# Adaptor protein ClpS core domain-containing protein and a nanobody: questions and answers

Target, the adaptor protein ClpS core domain-containing protein (from unclassified Lentisphaerota): MAMPQPDSTHKTDTVTRKELNPICQVVLFNDEANSMEYVVLCLMQVFGHNLSIAAKIMYEAHHRGRAIAEVEDESPANHHLNQLHTHGLNACVERI

Starting nanobody, numbered sequentially along the chain: EVQLVESGGGLVQAGGSLRLSCVASGITSSNYLRAWYRQPPGNERDWVATIFNGFTMYADSVKGRFTVSRDNAKNTLYLQMNSLEPEDTATYYCWDLRDNIWGQGTLVTVSS

The two are predicted to dock like this:
């Protein structure tokens, strides 16, 4: 889904690019206070995930304690983390 | 143990209408999210429509033609399908988020 393409992505220095634009995981943790339905709708709203993807993330967080909600650059990852926190969800950002 | 049973599928001409039903038994919650999915022959299962409380959402391919609704007294979810196209041919499933369960499906065949 996240897509621009592709041909313009030929890179000569991948390490330098990661340092200037670090790639992060937005991690969602298990939530005993909020309903499964609320969590799913939050994921759809915050990340634009379809229902199937949002449900899968919610189930994984429920069953394994944590799930990767999105992989993206640090700036959008922090923006989305703030939105998750505003919705009352437990989450963090981790650099990959 | 929640069980979901779909019905109402059949053969219909393009441009026609069908109403599918999904009856639930064993329900333990009043605030549930339910959805319709469909699986065209030889393809993966695709999301069609969702209902939660009064909130509804639709896949772009069915928006304006399909309406999801429910009757809580009968524990029944409905999918009203209008202006059917051959591309709507699929097995239709209902799904419950909370228990992550599916019905057995009901086949809809739309002929040109």
């Amino acid at each position: 889904m996240a897509m621009p393409q592709p041909d313009s992505t030929h890179k000569t220095d991948t390490v330098t690019r990661k340092e200037l634009n670090p790639i992060c995981q937005v991690v969602l943790f298990n939530d005993e206070a909020n309903s499964m339905e609320y969590v799913v709708l939050c994921l759809m709203q915050v990340f634009g995930h379809n229902l199937s993807i949002a449900a899968k993330i919610m189930y994984e967080a429920h069953h394994r304690g944590r799930a990767i909600a999105e992989v993206e650059d640090e700036s959008p990852a922090n923006h989305h983390l703030n939105q998750l926190h505003t919705h009352g969800l437990n989450a963090c950002v981790e650099r990959i | 143990e929640v069980q979901l049973v779909e019905s109402g599928g059949g053969l219909v001409q393009a441009g026609g209408s069908l109403r599918l039903s999904c009856v639930a038994s064993g329900i333990t919650s009043s605030n549930y999210l339910r959805a319709w999915y469909r699986q065209p022959p030889g393809n993966e299962r695709d999301w069609v429509a969702t209902i939660f409380n009064g909130f509804t959402m639709y896949a772009d391919s069915v928006k304006g033609r399909f309406t999801v609704s429910r009757d809580n007294a009968k524990n029944t979810l409905y999918l009203q399908m209008n202006s059917l196209e051959p591309e709507d041919t699929a097995t239709y499933y209902c799904w419950d988020l909370r228990d992550n369960i599916w019905g057995q499906g009901t086949l809809v065949t739309v002929s040109s």

Every structure and every effect on binding described here is inferred by computation; none has been observed in an experiment.

## CDR1 Leu33 and the CDR2 side chain at position 52

Q: In the starting design, the binder's Leu33, in CDR1, packs against the target's Glu37 and Leu51, while Asp96, in CDR3, only grazes the target's Tyr59. What happens in the mutant that combines Leu33Thr with Asp96Ser?

A: The pair is predicted to be severely damaging, so the starting design remains the best design so far. The model cannot place this mutant reliably, so its new contacts cannot be read. Threonine is smaller and more polar than leucine, which probably suits the target's Leu51 less well, but the two replacements are not separated here.

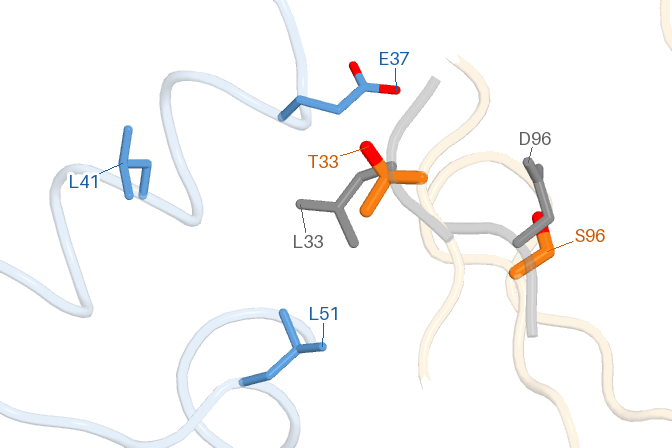
Close-up of Leu33Thr and Asp96Ser, with the old side chains gray, the new ones orange, and the target's Glu37, Leu41 and Leu51 blue. Each close-up shows one of several predicted models, with close polar atoms joined by dashes; only those that persist from model to model count as bonds in the text.

Q: The binder's Phe52, in CDR2, packs on the target's Glu37 and Leu41. Nearby in the same loop, Thr56 has no steady contact with the target. How does a mutant with Phe52Tyr and Thr56Ile fare?

A: This combination is predicted to be advantageous, and both replacements are carried forward. Tyr52 packs on the same two target residues, and Ile56 still has no lasting contact. Tyrosine keeps the aromatic ring and adds a polar hydroxyl, which may suit a site where charged Glu37 sits beside greasy Leu41. How much each replacement contributes is unknown.

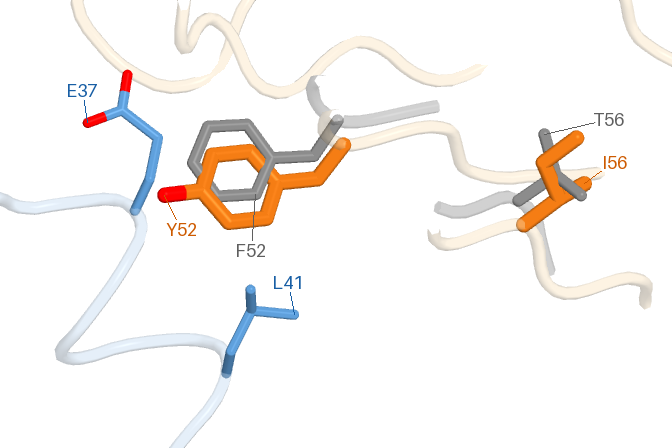
Close-up of Phe52Tyr and Thr56Ile, with the target's Glu37 and Leu41 drawn.

Q: Asp99 lies in CDR3, next to Arg98, but makes no steady contact with the target. Does Asp99Asn, made alone, change anything?

A: It is predicted to be advantageous, and Asn99 joins the best design so far. The new side chain has no steady target contact either, so the contacts do not explain the gain. The replacement does remove a negative charge, but nothing in the model shows why that should help.

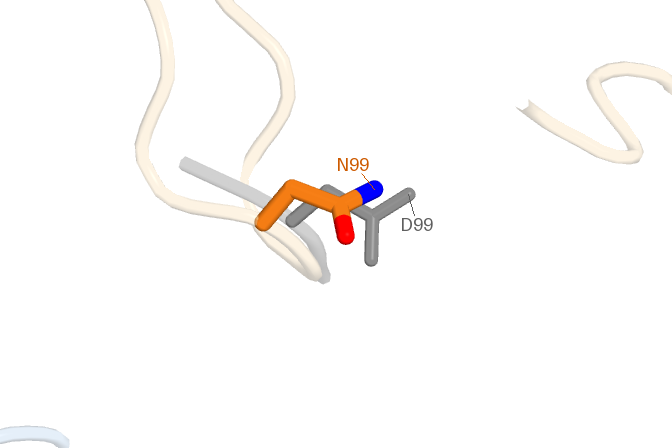
Close-up of Asp99Asn, with no target residue close enough to be drawn.

Q: Tyr52 now packs on the target's Glu37 and Leu41, and the binder's Ala35, in CDR1, lightly touches the target's Leu51. What follows from Ala35Pro together with Tyr52Gly?

A: The mutant is predicted to be severely damaging and is set aside. No dependable arrangement emerges from the model. Glycine has no side chain to replace the tyrosine ring, which likely costs the packing on Glu37 and Leu41. Proline is also a rigid residue, and its share of the harm cannot be told apart.

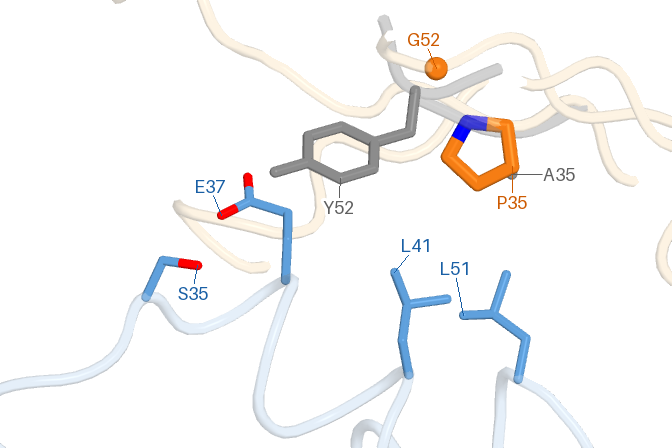
Close-up of Tyr52Gly and Ala35Pro, laid onto the earlier design's pose, with the target's Ser35, Glu37, Leu41 and Leu51 drawn.

## CDR3 Leu97 and its neighbors across the loops

Q: The binder's Leu97, in CDR3, packs on the target's Glu37, Val40, Met58 and Tyr59, and its backbone hydrogen-bonds to Tyr59. Leu33 still packs on the target's Glu37 and Leu51. Can the interface accept Leu33Phe and Leu97Arg together?

A: Apparently not: the pair is predicted to be severely damaging, and the best design so far stays as it was. The model gives no firm placement from which to read new contacts. A long, charged arginine is probably a poor substitute for leucine beside Val40 and Met58, though Phe33 may be just as much to blame.

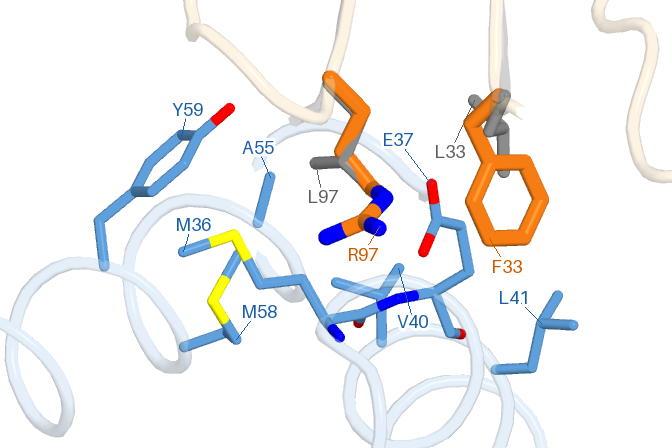
Close-up of Leu97Arg and Leu33Phe, laid onto the earlier design's pose, with the target's Met36, Glu37, Val40, Leu41, Ala55, Met58 and Tyr59 drawn.

Q: What if Leu33Phe is made alone, with Leu97 left in place? Leu33 again starts out packed on the target's Glu37 and Leu51.

A: Even by itself, this replacement is predicted to be severely damaging, and Leu33 is kept. Yet Phe33 packs on Glu37 and Leu51 and reaches Leu41 as well, so the contacts do not account for the loss. Phenylalanine is bulkier than leucine and may fit less comfortably. This result also means that the previous mutant's failure cannot be pinned on Arg97.

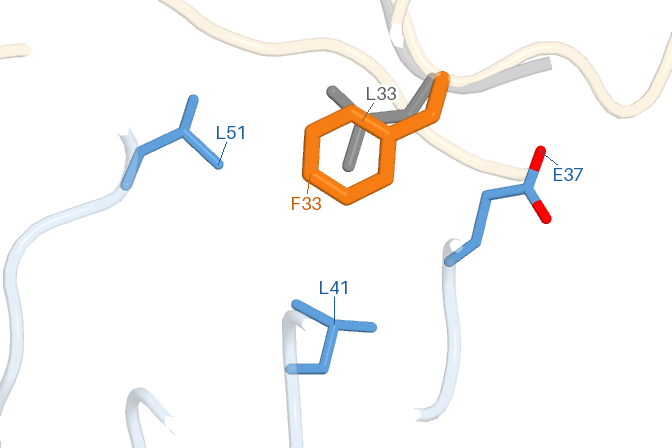
Close-up of Leu33Phe, with the target's Glu37, Leu41 and Leu51 drawn.

Q: Tyr32, in CDR1, makes only slight contact with the target's Glu37, whereas Leu97 packs on Glu37, Val40, Met58 and Tyr59 and bonds to Tyr59 through its backbone. What does the mutant with Tyr32Phe and Leu97Tyr do?

A: It is predicted to be severely damaging, and neither replacement is kept. The modelled interface is too uncertain to show what the new side chains touch. Tyrosine is larger and more polar than leucine, so it may not fit among the residues that Leu97 packs against. Tyr32Phe, made at the same time, leaves that explanation unproven.

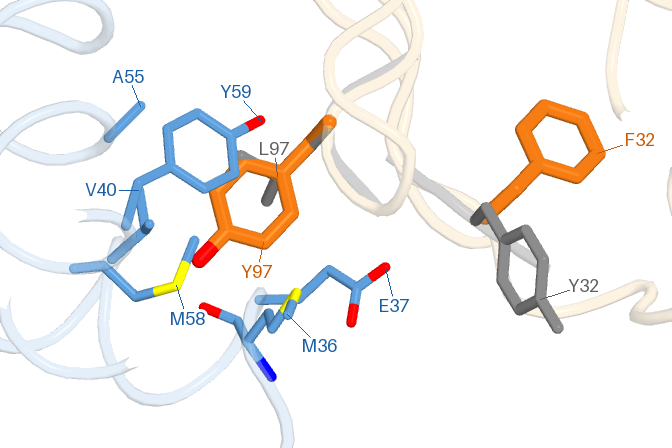
Close-up of Leu97Tyr and Tyr32Phe, laid onto the earlier design's pose, with the target's Met36, Glu37, Val40, Ala55, Met58 and Tyr59 drawn.

Q: Tyr52 packs on the target's Glu37 and Leu41, and Asn100, in CDR3, packs on the target's Tyr59. Would Tyr52Lys plus Asn100Tyr serve as well?

A: This mutant, too, is predicted to be severely damaging, and the best design so far is unchanged. Its contacts cannot be assigned with confidence. Lysine carries a charge opposite to that of Glu37, but it lacks the aromatic ring that packs there, and the loss of that ring may matter more. The part played by Tyr100 is unresolved.

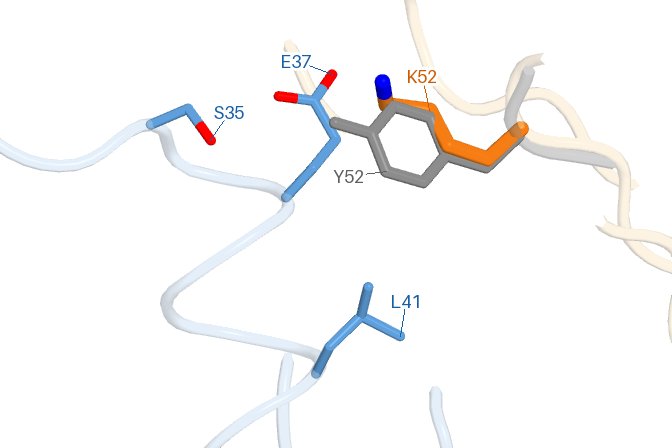
Close-up of Tyr52Lys, laid onto the earlier design's pose, with the target's Ser35, Glu37 and Leu41 drawn.

## The rim of CDR1 and CDR2, and the core at positions 52 and 97

Q: Tyr32 still only brushes the target's Glu37, and Met57, in CDR2, has no steady target contact. What is the effect of Tyr32Ser with Met57Asp?

A: The pair is predicted to be advantageous, and both replacements are carried forward. Ser32 touches Glu37 just as lightly, and Asp57 has no steady contact. Elsewhere, Leu33 even loses its packing on Glu37. The contacts therefore do not explain the improvement. Both new side chains are smaller and more polar, which may suit sites with so little target contact.

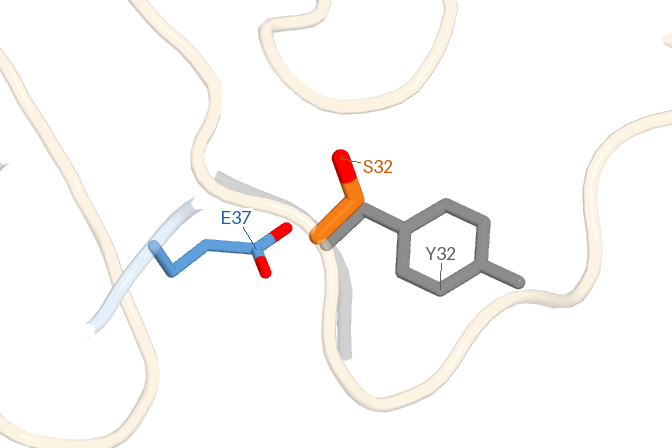
Close-up of Tyr32Ser, with the target's Glu37 drawn.

Q: Asn31, in CDR1, lies at the edge of contact with the target's Glu37, and Tyr52 packs on the target's Glu37 and Leu41. How does the mutant with Asn31Glu and Tyr52Met compare?

A: It is predicted to be severely damaging and is not adopted. Met52 packs on Glu37, Leu41 and also Leu51, and the binder's Leu97 gains packing on the target's Met36, so extra contacts do not rescue it. Glu31 remains in slight contact with Glu37, and two like charges there probably repel each other. The loss of the aromatic ring at position 52 could contribute as well.

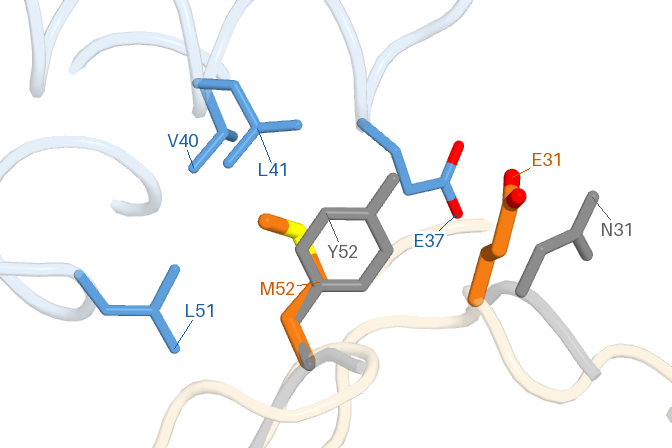
Close-up of Tyr52Met and Asn31Glu, with the old binder laid onto the new pose and the target's Glu37, Val40, Leu41 and Leu51 drawn.

Q: Leu97 packs on the target's Glu37, Val40, Met58 and Tyr59, with its backbone hydrogen-bonded to Tyr59. Is the very similar Leu97Ile, made alone, an acceptable swap?

A: It is predicted to be severely damaging, so Leu97 stays. The model no longer settles on a reliable arrangement. Isoleucine is as greasy as leucine and equal in size, but it branches closer to the backbone. Side-chain shape, and not just greasiness, therefore seems to matter here.

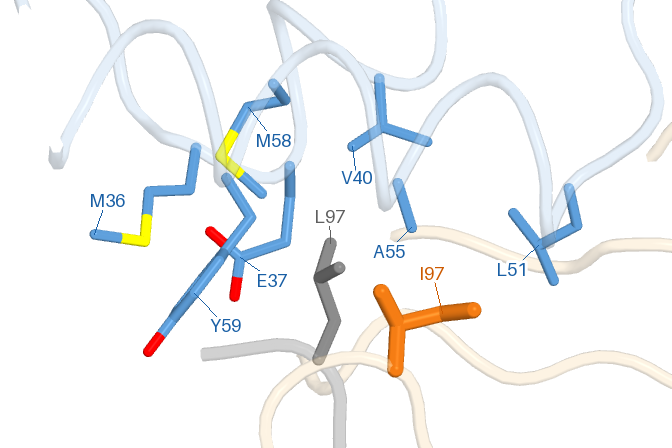
Close-up of Leu97Ile, with the target's Met36, Glu37, Val40, Leu51, Ala55, Met58 and Tyr59 drawn.

Q: What does Tyr52Arg do as a single replacement, given that Tyr52 packs on the target's Glu37 and Leu41?

A: The mutant is predicted to be severely damaging, and Tyr52 is retained. The binder shifts on the target, Arg52 finds no steady contact, and the framework residue Tyr37 loses its packing on the target's Leu51. An opposite charge near Glu37 evidently does not make up for the lost ring in this model.

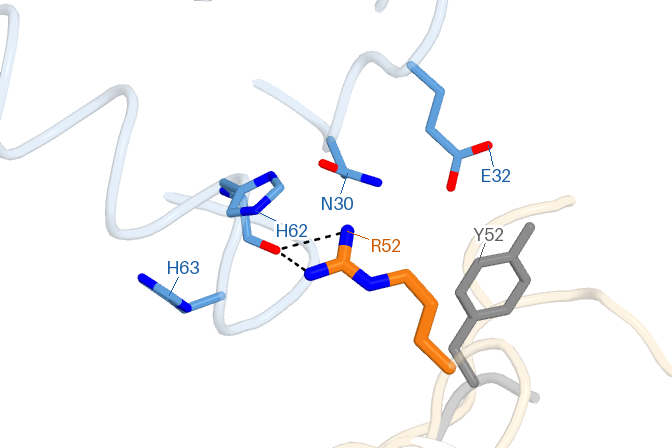
Close-up of Tyr52Arg, with the old binder laid onto the new pose and the target's Asn30, Glu32, His62 and His63 drawn.

Q: In the best design so far, Leu33 packs on the target's Leu51 and its backbone hydrogen-bonds to Glu37. Leu97 keeps its packing on Glu37, Val40, Met58 and Tyr59, plus its backbone bond to Tyr59. What happens when Leu33Thr and Leu97Tyr are combined?

A: Together they are predicted to be severely damaging, and both leucines remain. No trustworthy set of new contacts is available. Each replacement puts a more polar side chain where a greasy one was packed, a likely reason for the loss, but this mutant cannot divide the harm between them.

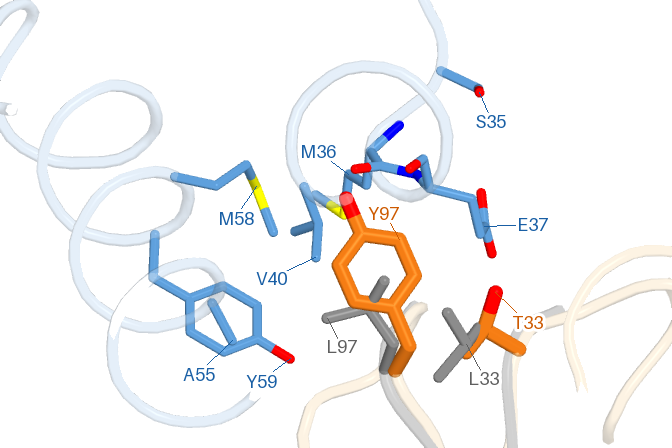
Close-up of Leu97Tyr and Leu33Thr, laid onto the earlier design's pose, with the target's Ser35, Met36, Glu37, Val40, Ala55, Met58 and Tyr59 drawn.

## CDR1 residues 31 to 33, and CDR3 Trp95 and Arg98

Q: Asn31 touches the target's Glu37 only lightly. Does Asn31Met, made alone, improve that spot?

A: No, it is predicted to be damaging, though less so than many of the other mutants, and Asn31 is kept. Met31 grazes Glu37 just as Asn31 does, so the contacts do not distinguish the two. Perhaps a greasy side chain is simply a poorer match for a charged neighbor than a polar one.

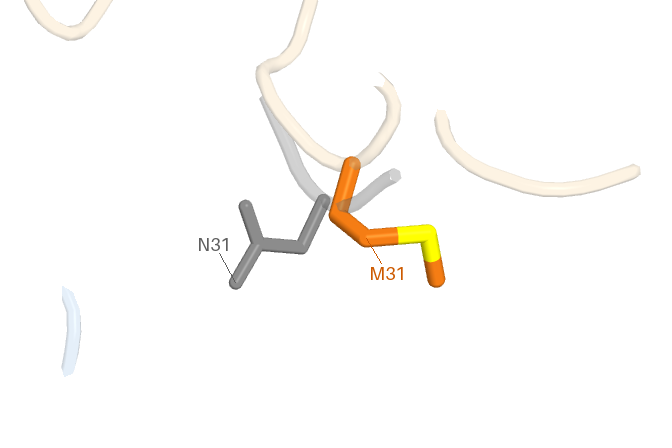
Close-up of Asn31Met, with no target residue close enough to be drawn.

Q: Ser32 also makes slight contact with the target's Glu37, while Leu33 packs on Leu51 and bonds to Glu37 through its backbone. What is the result of Ser32Arg with Leu33Val?

A: The combination is predicted to be severely damaging, leaving the best design so far in place. The model is too unsure of this mutant to show where either side chain goes. Valine is shorter than leucine and may fill the space beside Leu51 less well, but Arg32 could equally be responsible.

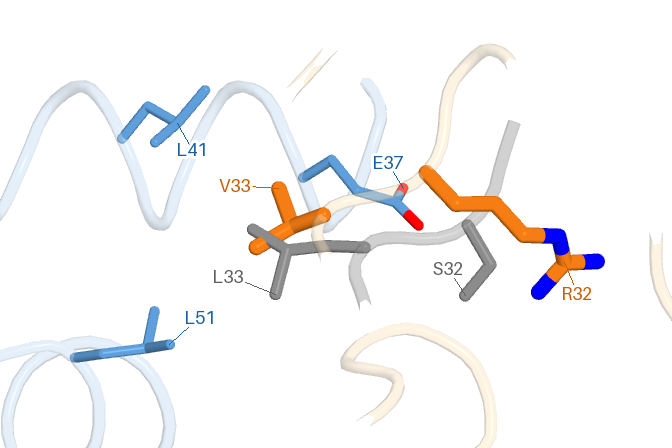
Close-up of Leu33Val and Ser32Arg, with the target's Glu37, Leu41 and Leu51 drawn.

Q: Trp95, in CDR3, packs on the target's Leu51, Ala55 and Tyr59, and Arg98 forms a salt bridge with the target's Glu37. Can Trp95Met and Arg98Tyr replace them?

A: This mutant is predicted to be severely damaging, and both original residues stay. Its new contacts cannot be judged. Tyrosine has no positive charge with which to keep the salt bridge, and methionine lacks tryptophan's broad aromatic surface. Either loss might be enough, and they are not tested apart.

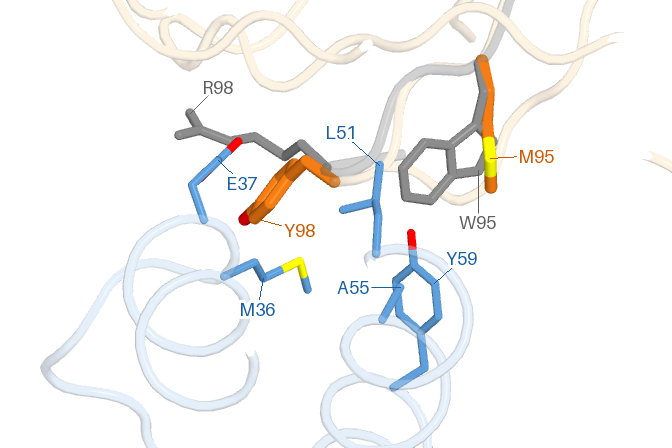
Close-up of Trp95Met and Arg98Tyr, laid onto the earlier design's pose, with the target's Met36, Glu37, Leu51, Ala55 and Tyr59 drawn.

## The whole interface

Q: Which design is the best overall?

A: It is the one carrying Tyr32Ser, Phe52Tyr, Thr56Ile, Met57Asp and Asp99Asn, and it is predicted to be far better than the starting design. Its sequence is: EVQLVESGGGLVQAGGSLRLSCVASGITSSNSLRAWYRQPPGNERDWVATIYNGFIDYADSVKGRFTVSRDNAKNTLYLQMNSLEPEDTATYYCWDLRNNIWGQGTLVTVSS

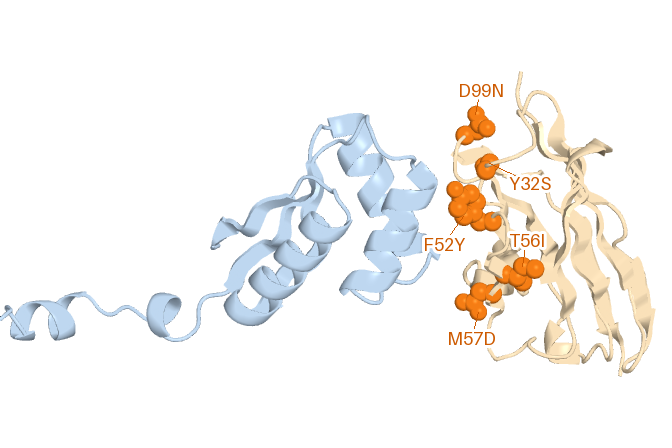
The whole final complex, with the target pale blue, the binder pale orange, and the side chains that differ from the start shown as orange spheres.

Q: What does this target want from a binder?

A: The predictions favor a greasy core ringed by a few polar contacts. Leucine is favored at binder position 33, facing the target's Leu51: phenylalanine fails there alone, while threonine and valine fail only in combinations. Leucine is also favored at 97, among the target's Val40, Met58 and Tyr59. Isoleucine alone is enough to spoil that site, and arginine and tyrosine fail in company.

Position 52 favors an aromatic ring against the target's Glu37 and Leu41. Arginine fails there alone; glycine, lysine and methionine fail alongside other replacements. Trp95 and Arg98 are best kept, for packing and for the salt bridge with Glu37, although they were only replaced together. Tyr37, never varied, packs on the target's Leu51 and hydrogen-bonds to Ser52. Asn100 packs on Tyr59, and its one replacement came with another.

At the rim, the predictions favor asparagine over methionine at 31, and advise caution about adding negative charge near Glu37. Positions 32, 56, 57 and 99 have little or no target contact, yet the gains all involve them, with position 52 changing alongside 56. Such places are worth exploring, even when the contacts cannot say why.